Interviewer: The target is a Cupin 2 conserved barrel domain-containing protein from Candidatus Uhrbacteria, possibly a single domain of it: MSTSIPQLQDAERLDLGGYTVYIVSATHARSEGYVELPPGKEMQRHHRSVEERLKQIEGDSVVTVFGNDGEPVVHELPRGAELNIPAVTEHIHANPYGKPSLTHWRFEGDIIDTLEEQRMLAKRLEEERST

The starting antibody Fv, numbered sequentially along each chain, is: VH: QVQLTESGPGLVAPSQSLSITCTVSGFSLSGHLVHWVRQPPGKGLEWLVVILSLGITMYNSALKSRLSISKDNSKSQVFLKMNSLQTDDTAMYYCARGGSMTYWGQGTTLTVSS VL: DIELTQSPATLSVTPGDSVSLSCRASQSVENYLHWYQQKSHESPRLLIKYDNILESGIPSRFSGSGSGTDFTLSINSVETEDFGMYFCQQTQYFSLTFGGGTKLEIK

This is the structural model for those sequences.
């Protein structure tokens, strides 16, 4: 099901502690890929240095966005829904539902450091599983 | 413009502790990782530690018992502490940003001598 | 820890020569191998990341090749500004490690 997207076959896969990031392309000008959240999985609260553009591809997900006042705004992302998260905006991307979620992400700007950090974290987590 | 600047005590006696600061500008520590790397005089580079954007740390296993890294995002500062200094800890100490260490500071010299 | 062995230790050349610097890993690091230049009294400078990706602002006379355990940094037509130390580094395994370096010097 989650592998029906041809781009995933050639994408770089990062296992990040119970969820998976796929990097399709990454340059200093633009990056895109996917995130797969298993049922019940929630990413850690974070922000990105560049506006993030999301599109829900398979299953459903929820993004909680924390504005400058700190008040949460909950965005439900059914299949086909889109969401833009402004730069430097704290948010939580989660799958509170019973089926896997696949979400396309895109950045129009330089996010290379974030992707390198995710690679480094994935390698550390792999080492921990091998011990 | 991305900049990293190291500062430290310069000269420290053996058995004392080191505290070095990396002050950054042109980017936020809440979105980027920072390494510490050292280079003894006339020798190669040795990786010490990294702190990730959300605070996860990974240490050189040979030095882990003596090293500690922390940061203060609001001050744009990363801190390296090293205990039980010996003369062979004499080196240039650098901070660097990015998984492939794209940006480096100019370094600060530590001399461990009585 | 992954040992990176660089050879030769020193390479003496005339400007205009083309050279190759070797880095050998004690086990496969896939393409997680990077190259740095360090001139006298300067900080290291990233040249090549992930085996063969040229860092922005680095002259195209630099290139990287290899994979797994055997890697090469090539400099096509060495210029006077290229003399200095060259280090490889792996980021496949923790602890991260650097090679011992190759000194490129004027003949």
């Amino acid at each position: 099901m989650s592998t029906s997207i041809p781009q995933l076959q050639d994408a770089e896969r990062l296992d990040l502690g119970g969820y998976t990031v796929y990097i399709v392309s990454a340059t200093h000008a633009r990056s895109e890929g996917y995130v797969e959240l298993p049922p019940g999985k929630e990413m850690q609260r974070h922000h990105r240095s560049v506006e993030e553009r999301l599109k829900q591809i398979e299953g459903d997900s929820v993004v909680t966005v924390f504005g400058n006042d700190g008040e949460p705004v909950v965005h439900e992302l059914p299949r086909g829904a889109e969401l833009n998260i402004p730069a430097v905006t704290e948010h939580i991307h989660a799958n509170p539902y019973g089926k896997p979620s696949l979400t396309h992400w895109r950045f129009e700007g330089d996010i290379i450091d974030t992707l390198e950090e995710q690679r480094m974290l994935a390698k550390r987590l792999e080492e921990e599983r091998s011990t | 413009q991305v900049q990293l600047t190291e500062s430290g005590p310069g000269l420290v006696a053996p058995s004392q502790s080191l505290s070095i600061t990396c002050t950054v500008s042109g980017f936020s520590l809440s979105g980027h990782l920072v390494h510490w790397v050292r280079q003894p005089p006339g020798k190669g580079l040795e990786w010490l530690v990294v702190i990730l954007s959300l605070g996860i740390t990974m240490y050189n296993s040979a030095l882990k018992s003596r090293l500690s890294i922390s940061k203060d995002n609001s001050k744009s500062q990363v801190f390296l502490k090293m205990n039980s200094l010996q003369t062979d800890d004499t080196a240039m100490y650098y901070c660097a940003r990015g998984g492939s260490m794209t940006y480096w500071g100019q370094g600060t010299t530590l001399t461990v001598s009585s | 820890d992954i040992e990176l062995t660089q050879s030769p230790a020193t390479l003496s050349v005339t400007p205009g020569d083309s050279v190759s610097l070797s880095c050998r890993a004690s086990q496969s690091v896939e393409n997680y191998l990077h190259w740095y230049q360090q001139k006298s009294h300067e900080s290291p400078r990233l040249l090549i990341k992930y085996d063969n990706i040229l860092e922005s602002g680095i002259p195209s006379r630099f290139s990287g090749s290899g994979s797994g355990t055997d890697f090469t940094l090539s400099i096509n037509s060495v210029e006077t500004e290229d003399f200095g130390m060259y280090f490889c580094q792996q980021t496949q395994y923790f602890s991260l490690t650097f090679g011992g370096g190759t000194k490129l010097e004027i003949k």

Where does it sit?

Designer: Mainly along a target helix bearing acidic D113, E116 and E117, hydrophobic M120 and L121, then K123, R124 and E127. VH also reaches a target loop around Q44 and H47. Every structure and binding effect here is computed, not measured.

Interviewer: VH R97 forms a salt bridge with target D113, and VH G99's backbone hydrogen-bonds to target E116. Is R97→Y with G99→D harmful or helpful?

Designer: Very harmful, by prediction. No reliable pose emerges. Removing a positive charge and adding a negative one beside acidic target residues probably hurts, though I can't apportion blame.

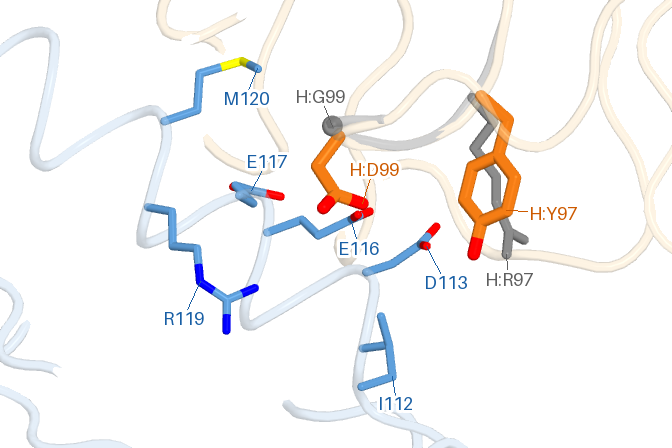
VH R97→Y and G99→D, overlaid on the earlier pose near target D113 and E116, with old side chains gray, new ones orange and target residues blue. Here and below, any dashes link polar atoms that lie close in one sampled model; a bond that most other predictions lack is treated as absent in the text.

Interviewer: Might VH G99→L alone, at that E116 contact, be expected to bind more poorly?

Designer: Yes, far poorer binding is expected, and placement is uncertain. Glycine may allow a close approach to the helix that leucine obstructs.

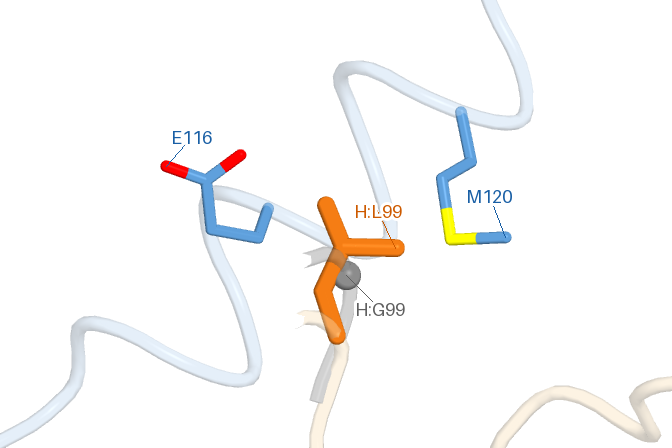
VH G99→L beside target E116 and M120.

Interviewer: Suppose I say VH G99→F, replacing the same glycine, would impair recognition. True?

Designer: True, predicted recognition is severely impaired. F99 packs against target D113, E116 and M120, and its backbone hydrogen-bonds to D113, but the pose shifts. Despite some gains elsewhere, VH H32 loses D113 and VH H35 loses M120. The ring seems to fit only by displacing the binder.

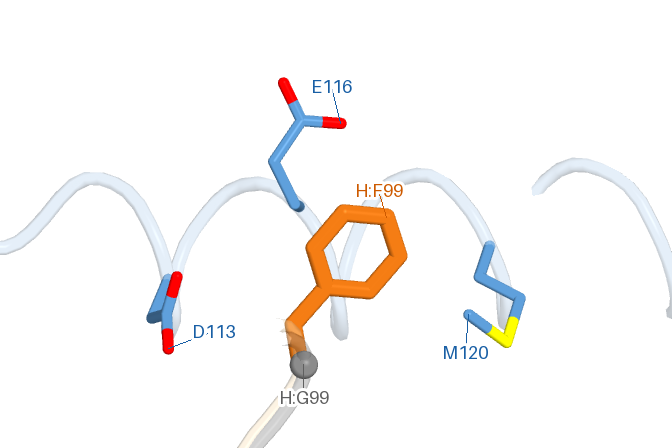
VH G99→F with target D113, E116 and M120, the old binder overlaid on the new pose.

Interviewer: VH L33 packs against target E117, while VL Y50 touches and hydrogen-bonds to E116. Are L33→F and Y50→R together likely to reinforce the interaction?

Designer: No, they likely undermine it badly. Arginine near glutamate sounds attractive, but with no dependable pose, contacts can't explain the result.

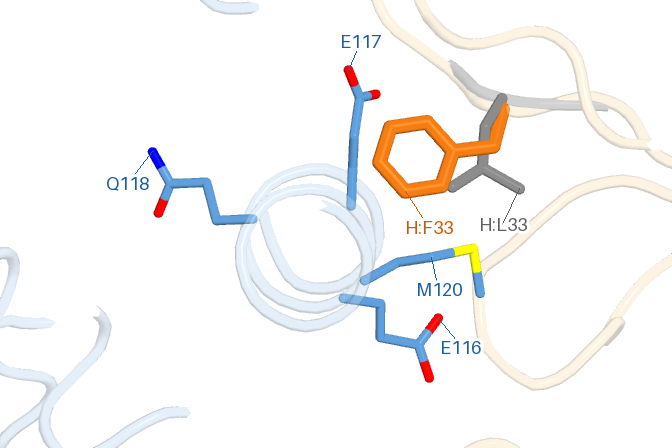
VH L33→F, overlaid on the earlier pose near target E116, E117 and M120.

Interviewer: VH S100 hydrogen-bonds to target E116. VL F94 lies against M120, R124 and E127, its backbone bonding to E127. How would you classify S100→G with F94→L?

Designer: Strongly affinity-reducing, as modelled, with no credible docking. One mutation removes a hydroxyl and the other a broad packing ring; either loss could matter.

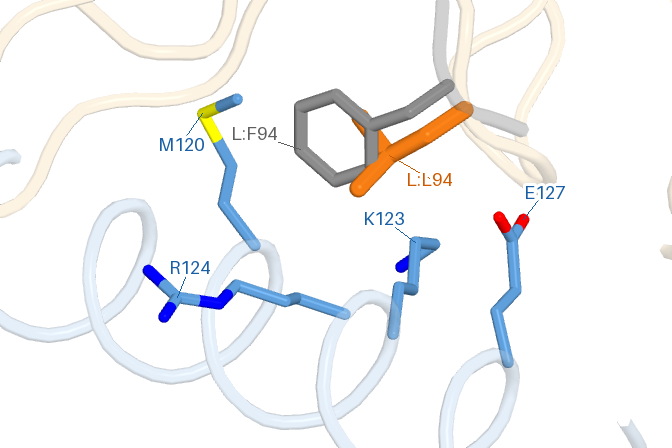
VL F94→L among target M120, R124 and E127.

Interviewer: Does VH G99→K, at the backbone contact with target E116, make a better or worse binder?

Designer: A much worse one, computationally, without a settled pose. Even a complementary charge doesn't help, suggesting that space is the constraint.

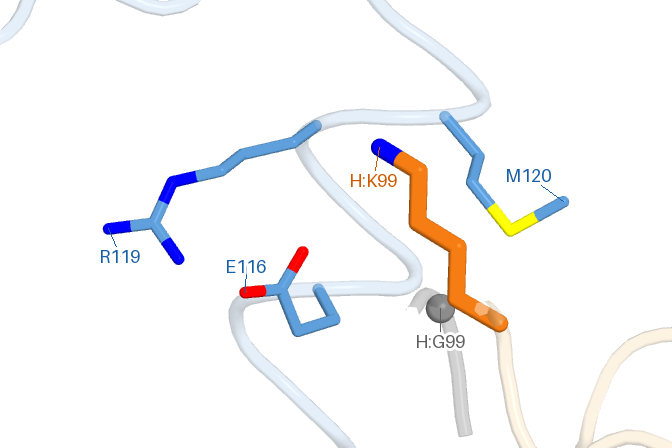
VH G99→K near target E116, R119 and M120.

Interviewer: VL Q92 hydrogen-bonds to target K123, and VL F94 covers M120, R124 and E127. Does Q92→W with F94→R harm or help?

Designer: The prediction is serious harm, and the binder can't be placed reliably. Tryptophan lacks glutamine's acceptor oxygen, and arginine brings positive charge near K123 and R124. Both are plausible causes.

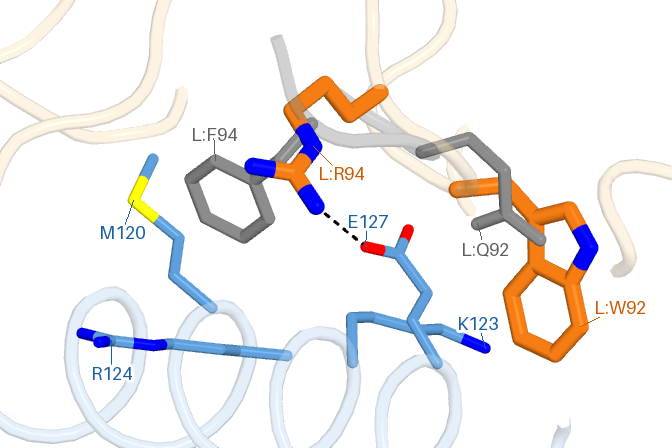
VL Q92→W and F94→R near target M120, K123, R124 and E127.

Interviewer: VH S53 hydrogen-bonds to target E117 through backbone and side chain, and VH G99 bonds to E116. Should S53→R with G99→S bind more poorly?

Designer: Yes, much poorer binding is expected, with no clear pose. Both positions may need small residues, but the pairing hides serine's own effect at 99.

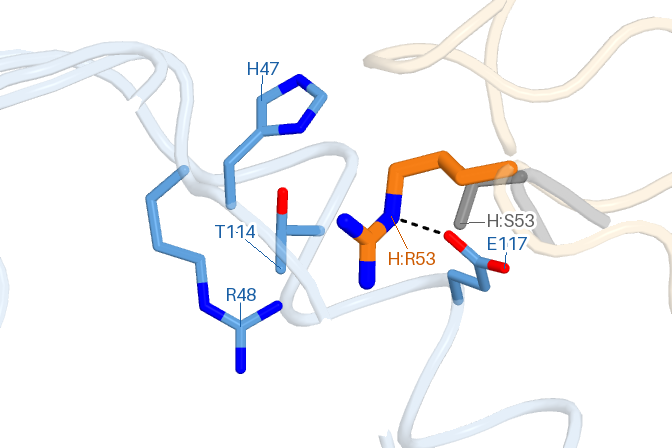
VH S53→R near target H47, R48 and E117.

Interviewer: VH L52 rests on target E117 and L121, while VH G98 only grazes D113 and E116. L52→I with G98→I would impair recognition: true?

Designer: True, and heavily, in the prediction. No trustworthy complex forms. Branching beside the backbone might distort either loop.

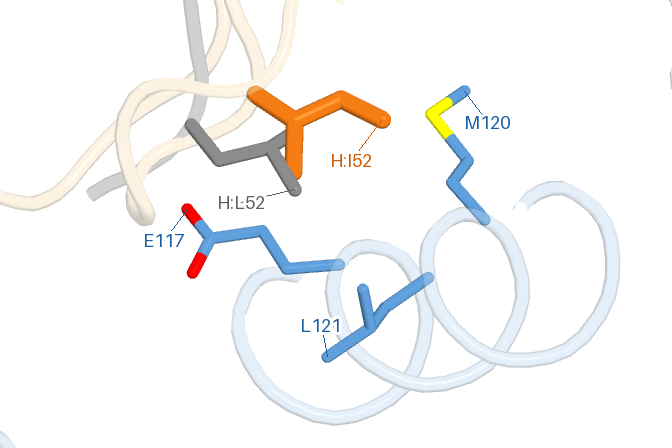
VH L52→I beside target E117, M120 and L121.

Interviewer: VL Y32 hydrogen-bonds to target E12 and leans on K123. Is VL Y32→L, with VH G98→K at that glancing contact, likely to strengthen the interaction?

Designer: No, it is likely much weakened, and the pose is unresolved. Lysine may crowd CDR-H3, or losing the tyrosine may be costly.

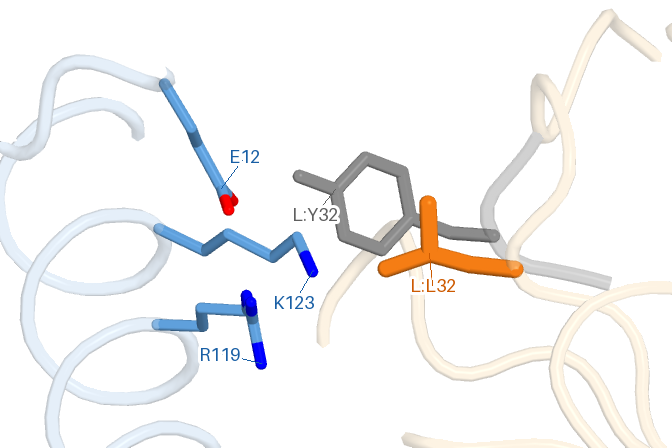
VL Y32→L near target E12, R119 and K123.

Interviewer: The working design is still the starting one. Classify VH L52→F, where leucine meets target E117 and L121.

Designer: Affinity-enhancing, by prediction, so it becomes the working design. F52 keeps both contacts and adds M120 and R124, probably covering the helix's hydrophobic patch more fully. VL K49 gains a salt bridge to E116, and the backbones of VH T57 and S100 bond to R124 and E116, respectively. The bonds from VH G99 to E116 and VL Y32 to E12 disappear.

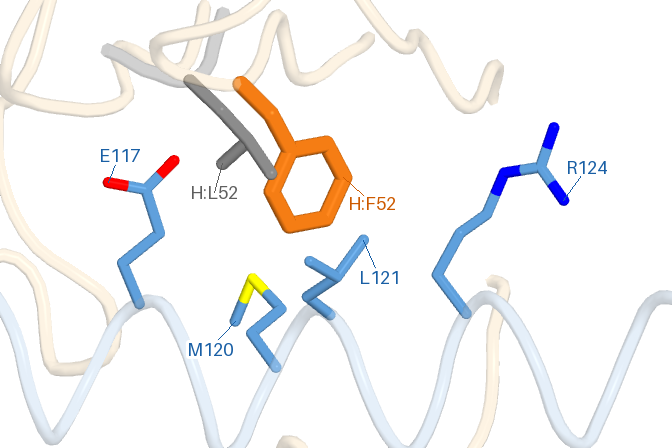
VH L52→F against target E117, M120, L121 and R124.

Interviewer: VH M58 packs against target R124, and VL Y32 against K123. Do M58→I and Y32→D together give a better or worse binder?

Designer: A better one, as computed, and both are carried forward. I58 still touches R124, while VL D32 and E30 form salt bridges with K123. VH S30 gains a hydrogen bond to H47, though some packing on M120 and R124 is lost. Charge pairing may explain the gain, but neither mutation is isolated here.

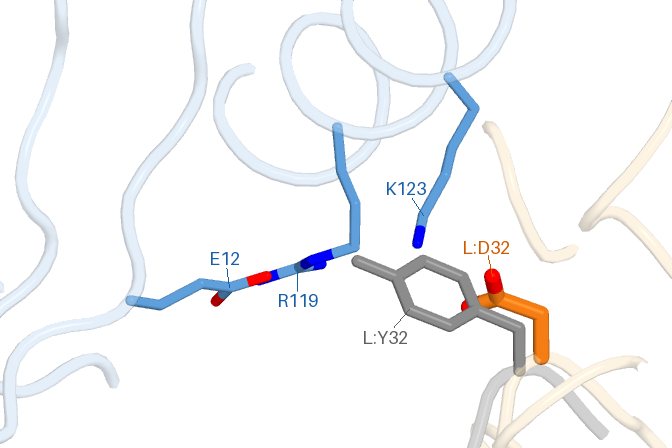
VL Y32→D near target E12, R119 and K123.

Interviewer: VH S30 hydrogen-bonds to target H47, and VH G31 just brushes T114 and E117. Is S30→T with G31→N harmful or helpful?

Designer: Helpful, in the model, and both join the working design. T30 keeps the bond and adds packing on H47, while N31 hydrogen-bonds to that histidine's backbone and side chain. Together they seem to secure the target loop.

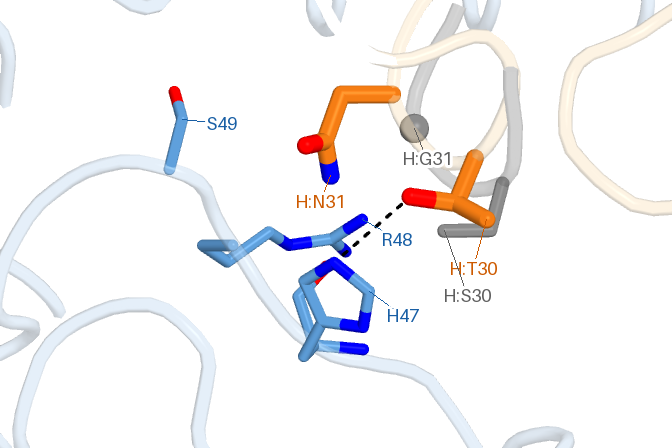
VH S30→T and G31→N beside target H47, R48 and S49.

Interviewer: VL D32 has its salt bridge with target K123. Might D32→F bind more poorly?

Designer: Yes, poorer binding is expected, so aspartate stays. F32 packs against K123 and VH G99 regains its bond to E116, but the salt bridge is gone. This single change suggests the lysine prefers an acid to a ring here.

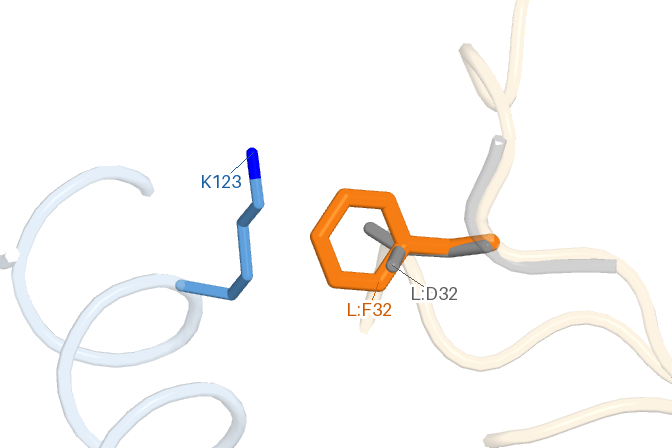
VL D32→F beside target K123.

Interviewer: Which design comes out best overall?

Designer: The one carrying VH S30→T, G31→N, L52→F and M58→I with VL Y32→D. Its modelled interface is confident, and its predicted binding is far better than the start's: VH: QVQLTESGPGLVAPSQSLSITCTVSGFSLTNHLVHWVRQPPGKGLEWLVVIFSLGITIYNSALKSRLSISKDNSKSQVFLKMNSLQTDDTAMYYCARGGSMTYWGQGTTLTVSS VL: DIELTQSPATLSVTPGDSVSLSCRASQSVENDLHWYQQKSHESPRLLIKYDNILESGIPSRFSGSGSGTDFTLSINSVETEDFGMYFCQQTQYFSLTFGGGTKLEIK

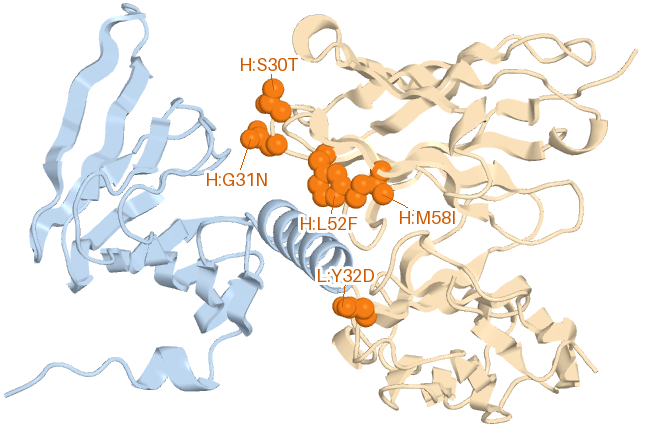
The whole final complex, with the target pale blue, the binder pale orange and side chains differing from the start as orange spheres.

Interviewer: What does this target want from a binder?

Designer: The predictions favor an aromatic ring at VH 52 over target M120 and L121, an acid at VL 32 facing K123, and, as a pair, polar VH T30 and N31 at H47. The favored design also meets the helix's acids with positive charges and hydrogen-bond donors: VH R97 and H32 at D113, VH S100 and VL K49 at E116, and VH S53 at E117. Hydrophobic VL F94 and VH I58 cover R124, with F94 also on M120.

The predictions argue most clearly against bulk at VH G99, even when positively charged, and against trading VL D32 for phenylalanine. Replacing VH G98, R97 or S53, or VL F94, also looks risky, though that evidence comes only from paired mutations.